# Design review: a minibinder for a DUF4440 domain-containing protein

The target is a DUF4440 domain-containing protein from Actinomadura.

Target sequence: MARRKSAYCGLLLLGMLATGACGGSDDDGGASAAPSPKQVSPTASPSETTDPVKEDPGAEEGIEGARAALSVFLRGQAAGDSSVCRYVAEDGDFVTGPALKGDCRKGVRTSPHFFRPRERLALGQILATGGRITKFGEAELPFSGLRWTDGHLSEQTLQPTFVLRRSDEGVWQIIR

Starting binder sequence: MDVEEEENSTFYEITVDGEEYYFAFWYEKEENKIYYRINTDDDDEEVKKIFEYLYEKFKKKYKN

Predicted complex (target, then binder):
Amino acid sequence: MARRKSAYCGLLLLGMLATGACGGSDDDGGASAAPSPKQVSPTASPSETTDPVKEDPGAEEGIEGARAALSVFLRGQAAGDSSVCRYVAEDGDFVTGPALKGDCRKGVRTSPHFFRPRERLALGQILATGGRITKFGEAELPFSGLRWTDGHLSEQTLQPTFVLRRSDEGVWQIIR
Amino acid sequence: MDVEEEENSTFYEITVDGEEYYFAFWYEKEENKIYYRINTDDDDEEVKKIFEYLYEKFKKKYKN
Repeated sequence: MARRKSAYCGLLLLGMLATGACGGSDDDGGASAAPSPKQVSPTASPSETTDPVKEDPGAEEGIEGARAALSVFLRGQAAGDSSVCRYVAEDGDFVTGPALKGDCRKGVRTSPHFFRPRERLALGQILATGGRITKFGEAELPFSGLRWTDGHLSEQTLQPTFVLRRSDEGVWQIIR
Repeated sequence: MDVEEEENSTFYEITVDGEEYYFAFWYEKEENKIYYRINTDDDDEEVKKIFEYLYEKFKKKYKN
């Protein structure tokens, strides 16, 4: 029996993707437009003295760093800001999961289109609370610990628990 | 089944055997591509059939 959909399907979409010829727009990540780091504090300073917590709250040790990394990542999904991919482990299970499908930057850039307006509003205001550090050094942050003031968000549009691990560079990253 | 639509996106909440699922579809005009997100990797056959039906319906909306 031919699985009509299966053969399709990926193949046909890929064929049309050859038009990803806006490849130059790969820089559409707005790097040139957005590299004005002035919107983030003090990175405009050429001084090397960088307090990682000031520049990257997701680099703070302990659970506050993990909470910050998750909060910033989720807000980035609401905005399509692929710079938040620094909080996603490239070799973890989260990046290959349903939200990002193996390509974090594209997954985040397109993510606003997969949320309803009320969900995007909530995501843009996320503050992660609660959670715990496991005996293996991972942070487990439950959906139930997410807070927002406006909009609506349900576990079904995200996942029950996020798991983060601190990278060798000191940045908390989502691994599941 | 609950449905919500935006200009180029359609969102579904469905319940199958007491389990809730969220399907989102998005049409990207510049590349003429359809993307989707589903909140589960569940291998349930009925869920897959529903997804395929809704995906075909979404494709017809934008592929004429």

All structures and outcomes here are computed predictions, not measurements.

## The binder's outer surface and strands

The first candidate, p.Lys33Glu/p.Glu52Lys, should bind about as well as the starting design, which remains the baseline. Neither binder position, on strand 4 and the helix respectively, has a lasting target contact before or after its charge reversal. That may explain why the swap matters little, although the pose moves.

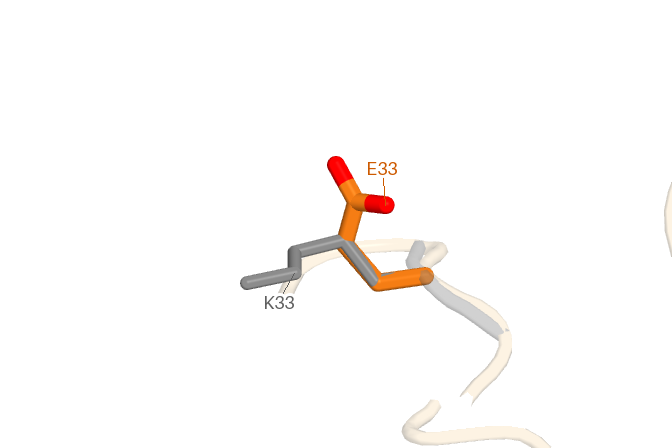
The p.Lys33Glu site, with the old side chain gray and the new one orange; target residues, blue in close-ups, are too distant to appear. Here and below, any dashes link polar atoms that lie close in one sampled model; the text follows the consensus of the predictions, so the two can differ.

The predicted effect of p.Glu4Arg/p.Glu6Val/p.Phe11Tyr is greatly reduced target engagement. In the baseline, binder Glu4 rests against target Arg116, Glu6 forms a salt bridge with target Arg120, and Phe11 covers target His113 through Arg116. The variant cannot be placed reliably. Removing two acids beside these arginines is a plausible cause, though the added hydroxyl could also contribute.

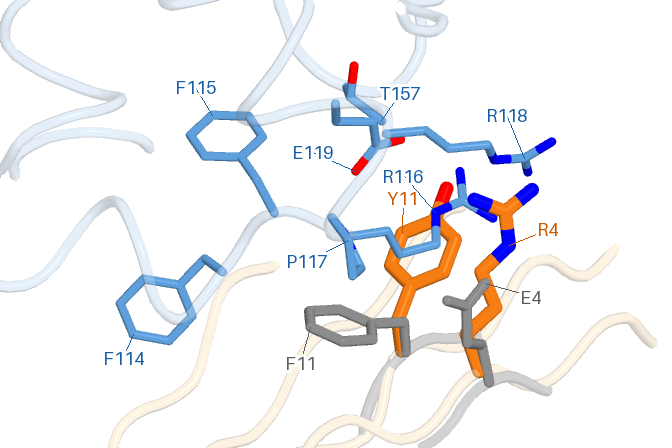
Edits p.Phe11Tyr/p.Glu4Arg, overlaid on the earlier pose beside target Phe114 through Glu119.

According to the prediction, p.Tyr35Leu/p.Arg37Phe makes the binder better at holding the target, and both strand 4 edits enter the baseline. Binder Leu35 keeps the contact with target Phe114 but leaves Lys106. Binder Arg37 hydrogen-bonds to target Gln77 and the Ala99 backbone, whereas Phe37 lies against target Pro98, Ala99 and Phe114. The pose adjusts, and binder Tyr22 loses its hydrogen bond to target Glu119. Nonpolar packing seems to outweigh the lost polar bonds.

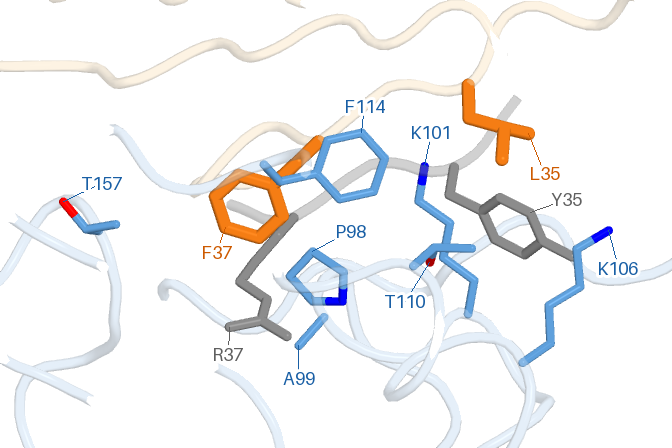
Edits p.Arg37Phe/p.Tyr35Leu near target Pro98, Ala99, Lys106 and Phe114.

Computed affinity after p.Glu20Gln/p.Tyr22Asp/p.Phe25Leu/p.Trp26His turns out far lower. On strand 3, binder Tyr22 hydrogen-bonds to the target Phe114 backbone and meets target Arg116, Gln156 and Thr157; Asp22 only grazes the last two. Binder His26 retains target His113 but loses Thr110 and Phe114, and Gln20 loosens from target Gln156. In the altered pose, binder Ser9 and Glu13 also lose polar bonds. Stripping large rings from this strand probably removes much of the binding surface.

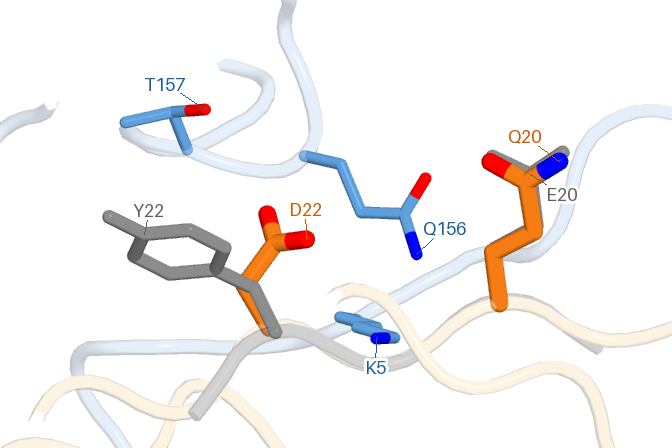
Edits p.Tyr22Asp/p.Glu20Gln with target Lys5, Gln156 and Thr157.

The p.Glu6Lys/p.Glu19Leu/p.Glu31Asp/p.Thr40Asn variant should bind much less tightly than the baseline. No dependable complex emerges, so only the old contacts offer clues. Lysine at binder loop position 6 would face target Arg120 with a like charge, replacing a salt bridge. Binder Thr40's hydrogen bond to target Arg4 is also at risk, while the other two positions have little or no contact.

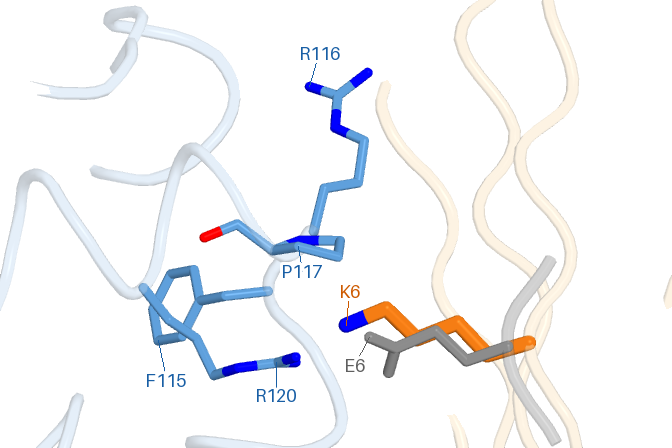
Edit p.Glu6Lys, overlaid on the earlier pose near target Arg116, Pro117 and Arg120.

## Around target His113 and Phe114

With p.Phe11Lys/p.Ala24Thr/p.Phe37His, modelled target engagement falls far below the baseline. All three original binder side chains touch target Phe114, from strands 2, 3 and 4. Each replacement is more polar, which likely spoils the nonpolar surroundings of that ring, although the variant's placement is too uncertain to show it.

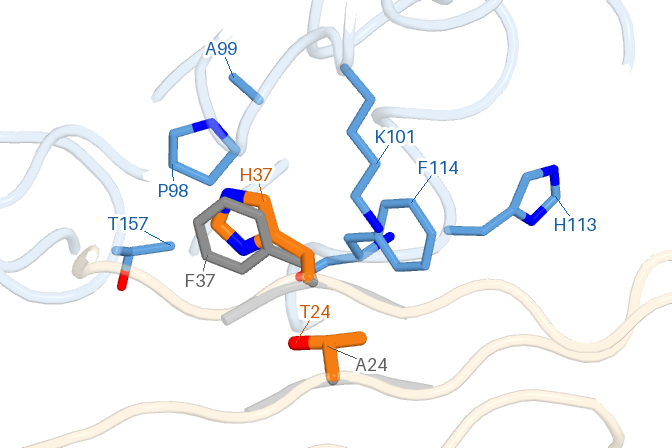
Edits p.Phe37His/p.Ala24Thr, overlaid on the earlier pose near target Pro98, Ala99 and Phe114.

The prediction has p.Glu13Asp/p.Trp26Tyr/p.Asp41Ser holding the target better, and this candidate becomes the baseline. Binder Asp13 preserves the salt bridge to target Arg116. Binder Tyr26, like tryptophan, hydrogen-bonds to target His113 and lies against it and Phe114, though it misses Thr110. Binder Ser41 gives up faint contacts with target Arg4 and Lys5. As the pose resettles, binder Glu4 gains salt bridges to target Arg116 and Arg118. These may explain the gain, which cannot be assigned to one edit.

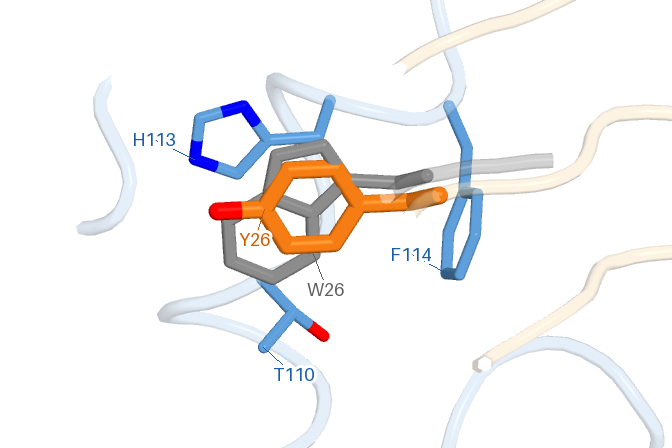
Edit p.Trp26Tyr beside target Thr110, His113 and Phe114.

Predicted affinity following p.Glu19Asp/p.Tyr26Met/p.Tyr36Trp is much lower. Binder Met26 touches target Thr110, His113 and Phe114 but lacks tyrosine's hydrogen bond to His113. Binder Trp36 keeps both the packing and the backbone hydrogen bond with target Lys101, and binder position 19 stays out of contact. The lost ring and bond at position 26 are suspects, but the contacts do not fully explain so large a drop.

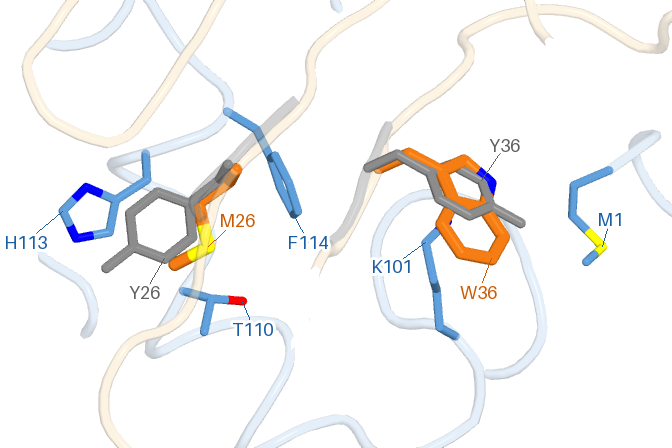
Edits p.Tyr26Met/p.Tyr36Trp with target Lys101, Thr110, His113 and Phe114.

The p.Phe11Ile/p.Phe25Asn variant is expected to bind far less tightly than the baseline, and it has no trustworthy pose. Binder Phe11 spans target Phe114, Phe115 and Arg116, a surface that branched isoleucine may cover poorly. Binder Phe25 has no persistent target contact, so asparagine there might instead disturb the binder's own fold.

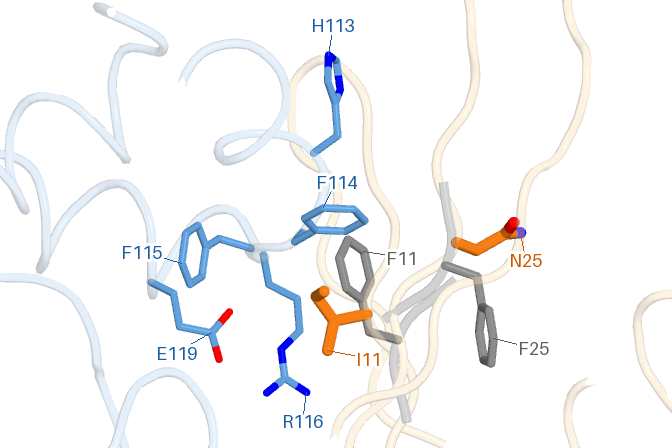
Edits p.Phe11Ile/p.Phe25Asn, overlaid on the earlier pose beside target His113 through Arg116.

For p.Phe11Leu/p.Phe25Lys, computed engagement is sharply reduced, again without a settled complex. Leucine keeps binder position 11 hydrophobic but offers no flat ring to target Phe114 through Arg116. Because binder Phe25 also becomes polar in both candidates, damage to the interface cannot be separated from possible damage to the fold.

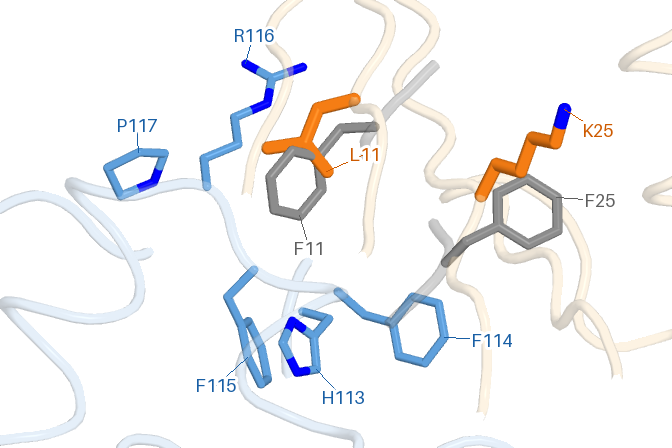
Edits p.Phe11Leu/p.Phe25Lys with target His113 through Pro117.

## The binder's loops and neighbouring strands

According to the prediction, p.Glu19Trp/p.Glu31Gln/p.Ser41Phe/p.Asp44Val makes the binder worse at holding the target. In a shifted pose, binder Trp19 gains contact with target Arg3, Arg4 and Lys5, and Phe41 brushes target Leu12 and Leu13. Binder position 31 loses its salt bridge to target Lys106, while position 44 remains uninvolved. The added bulk apparently does not repay the removal of three acids against a partner rich in basic patches.

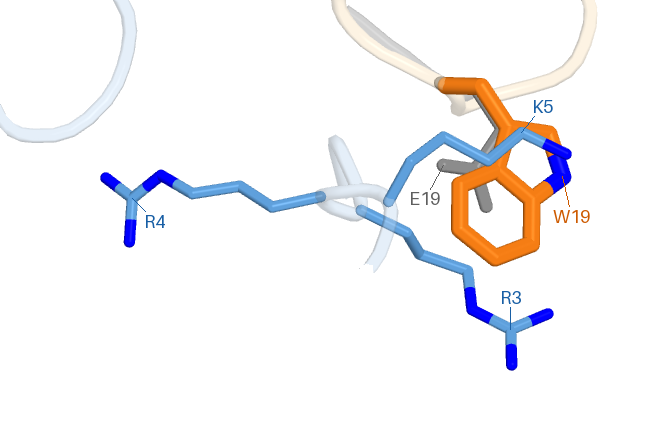
Edit p.Glu19Trp beside target Arg3, Arg4 and Lys5.

Modelled affinity after p.Asp13Gln/p.Glu20Ser/p.Tyr26Leu/p.Asn39Tyr comes out far lower. In the baseline, binder Asp13 pairs with target Arg116, Glu20 leans on target Gln156, and Tyr26 hydrogen-bonds to target His113. Binder Asn39 bonds to the backbone of target Glu155, Gln156 and Leu158. The variant's position is unresolved, plausibly because so many polar links are disturbed together.

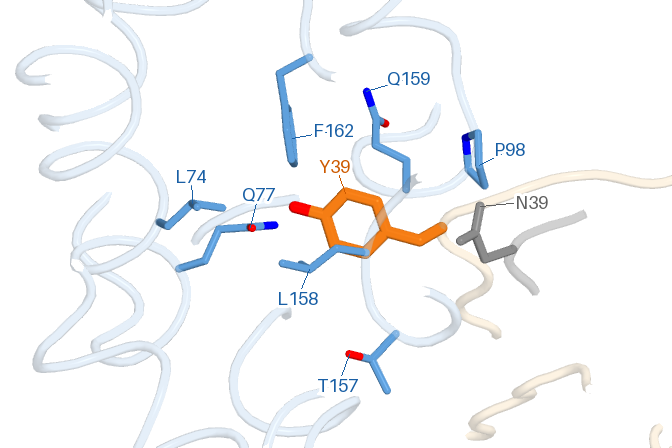
Edit p.Asn39Tyr, overlaid on the earlier pose near target Gln77, Pro98, Thr157 and Leu158.

The p.Tyr26His/p.Leu35Tyr variant should bind less tightly than the baseline. Binder His26 still touches target His113 but loses the hydrogen bond to it and the contact with Phe114. Binder Ser9 also releases the target His113 backbone, as in the earlier His26 candidate. Restored binder Tyr35 adds packing and a hydrogen bond with target Lys106, which seemingly fail to compensate.

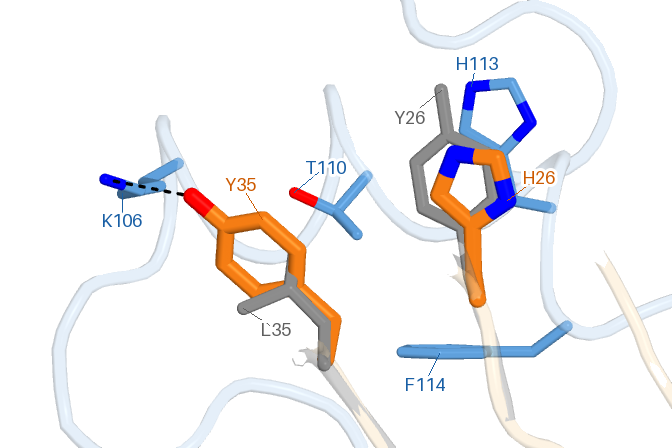
Edits p.Leu35Tyr/p.Tyr26His with target Lys106, Thr110, His113 and Phe114.

The expected effect of p.Glu19Tyr/p.Tyr26Ser/p.Thr40Trp/p.Ser41Tyr is a large loss of engagement. Unlike tyrosine, binder Ser26 scarcely reaches target His113 and misses Phe114. Among the previously uninvolved binder positions, Tyr41 meets target Pro98, Trp40 skims it and Tyr19 stays clear. The pose changes, breaking the links from binder Glu6 to target Arg120 and from Ser9 to target His113. Peripheral rings appear to be poor substitutes for one at position 26.

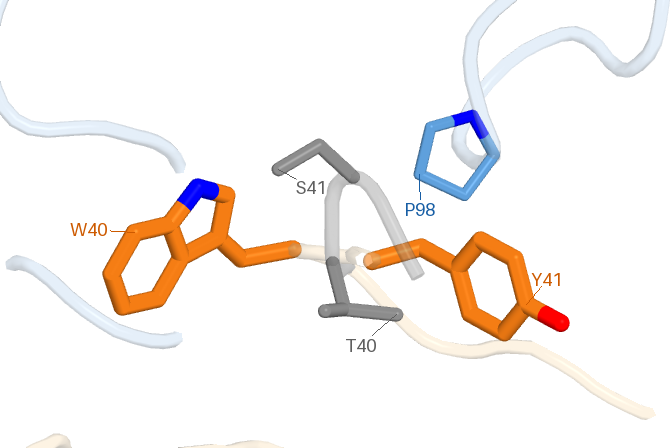
Edits p.Ser41Tyr/p.Thr40Trp beside target Pro98.

## The flanks near target Pro117 and Gln156

By prediction, p.Glu6Tyr/p.Ile38Val/p.Val47Leu/p.Phe58Gln improves the binder's hold, and all four edits join the baseline. Binder Tyr6 forgoes the salt bridge to target Arg120 and lies against Arg116 as well as Pro117. Binder position 38 still only grazes target Pro98, and helix positions 47 and 58 remain out of contact. The pose moves, bringing binder Tyr26 against target Thr110. Ring packing at position 6 is an attractive explanation, but the other edits could act indirectly.

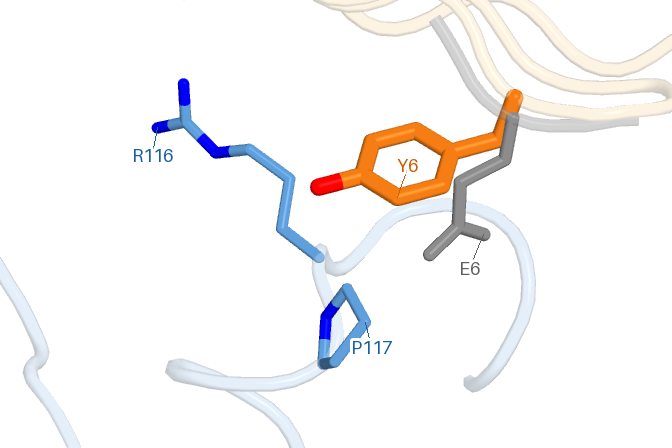
Edit p.Glu6Tyr beside target Arg116 and Pro117.

Computed affinity following p.Tyr6Trp/p.Glu19Tyr/p.Tyr21Lys/p.Tyr36Val turns out much lower, with no credible pose to inspect. Baseline binder Tyr36 contacts target Leu14 and Lys101 and makes a backbone hydrogen bond to the latter; valine would offer less packing surface. Tryptophan may fit target Arg116 and Pro117 differently, and binder Lys21 would put positive charge near target Arg3 and Arg4. Any of these could contribute.

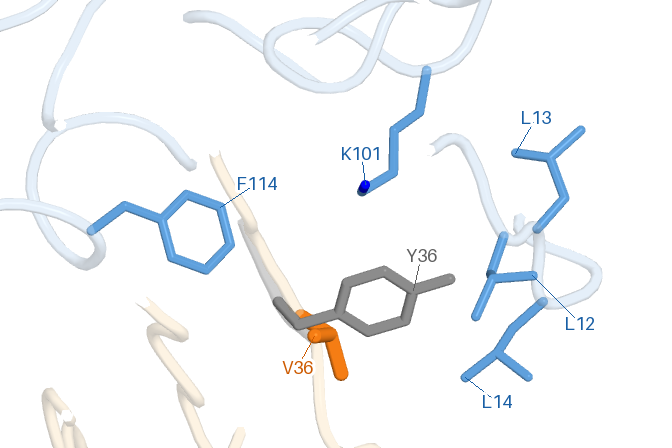
Edit p.Tyr36Val, overlaid on the earlier pose near target Leu12, Leu14 and Lys101.

The p.Phe11Ile/p.Glu20Tyr/p.Asn39Tyr/p.Tyr55Leu variant should bind far more weakly than the baseline. Binder Ile11 keeps target Phe115 and Arg116 but loses Phe114. Binder Tyr20 retains target Gln156, Tyr39 replaces glancing contacts with packing against target Gln156, Gln159 and Pro160, and position 55 stays clear. The rearranged pose adds polar bonds to target Lys106 and Glu119, but separates binder Glu4 from target Arg118 and Tyr22 from target Arg116. The central losses probably outweigh the additions.

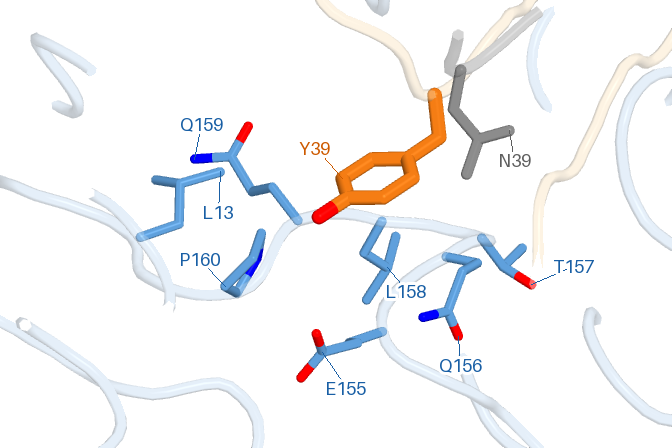
Edit p.Asn39Tyr with target Gln156, Gln159 and Pro160.

With p.Ser9Tyr/p.Tyr21Trp/p.Asn39Leu/p.Asp42Met, predicted engagement drops steeply, and the binding arrangement is uncertain. Binder Ser9 hydrogen-bonds to the target His113 backbone, a close approach that tyrosine is unlikely to reproduce. The other three binder positions touch the target only lightly in the baseline, so their contacts explain little.

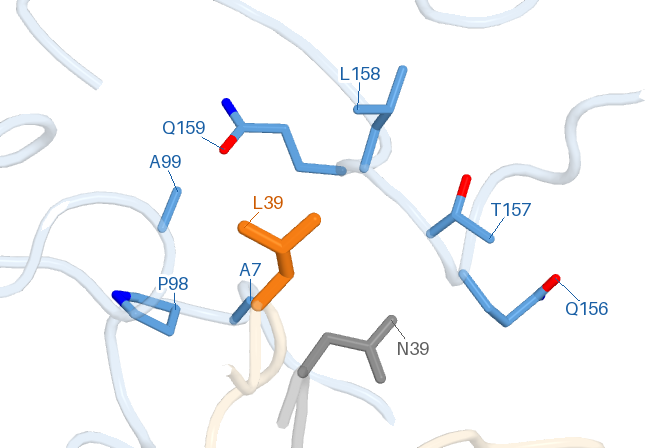
Edit p.Asn39Leu, overlaid on the earlier pose near target Ala7, Pro98 and Gln156 through Gln159.

## The interface as a whole

The best design carries p.Glu6Tyr/p.Glu13Asp/p.Trp26Tyr/p.Tyr35Leu/p.Arg37Phe/p.Ile38Val/p.Asp41Ser/p.Val47Leu/p.Phe58Gln. It is predicted to bind far better than the starting design, with a confidently modelled interface.

Final binder sequence: MDVEEYENSTFYDITVDGEEYYFAFYYEKEENKILYFVNTSDDDEELKKIFEYLYEKQKKKYKN

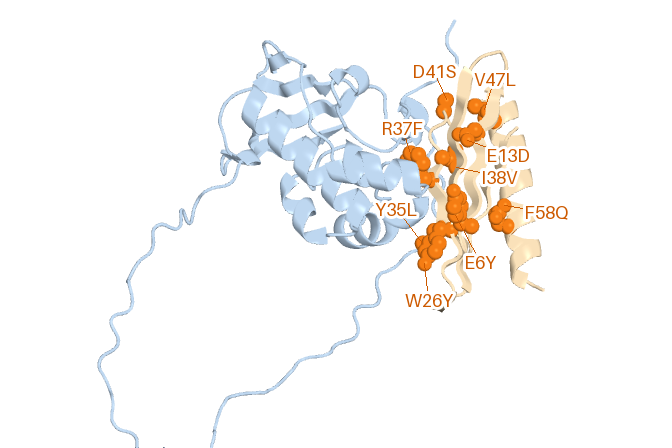
The final complex, with the target pale blue, the binder pale orange and side chains that differ from the start as orange spheres.

The predictions favor a largely nonpolar cradle for target Phe114, built from binder Phe11, Ala24, Tyr26, Leu35 and Phe37. Position 26 appears to need a large ring that both reaches target Phe114 and hydrogen-bonds to His113, as tyrosine and tryptophan do. Hydrogen bonds involving backbone atoms frame this centre, linking binder Ser9 to target His113, Tyr22 to target Phe114 and Tyr36 to target Lys101.

Around it, the predictions favor acids facing target arginines: binder Glu4 and Asp13 at target Arg116, Glu4 also at target Arg118, and binder Asp17, Asp44 and Glu46 at target Arg3. Binder position 6 accommodates either glutamate paired with target Arg120 or, as in the best design, tyrosine against target Arg116 and Pro117.

The predictions disfavor candidates that put positive charge beside those arginines, make the cradle more polar, enlarge binder Ser9 or Asn39, or give up the large rings at binder positions 11, 22, 25, 26 or 36. Since every candidate combines edits, these preferences are inferences. They point toward preserving the contacts with target His113 through Arg116 before adding bulk at the edges.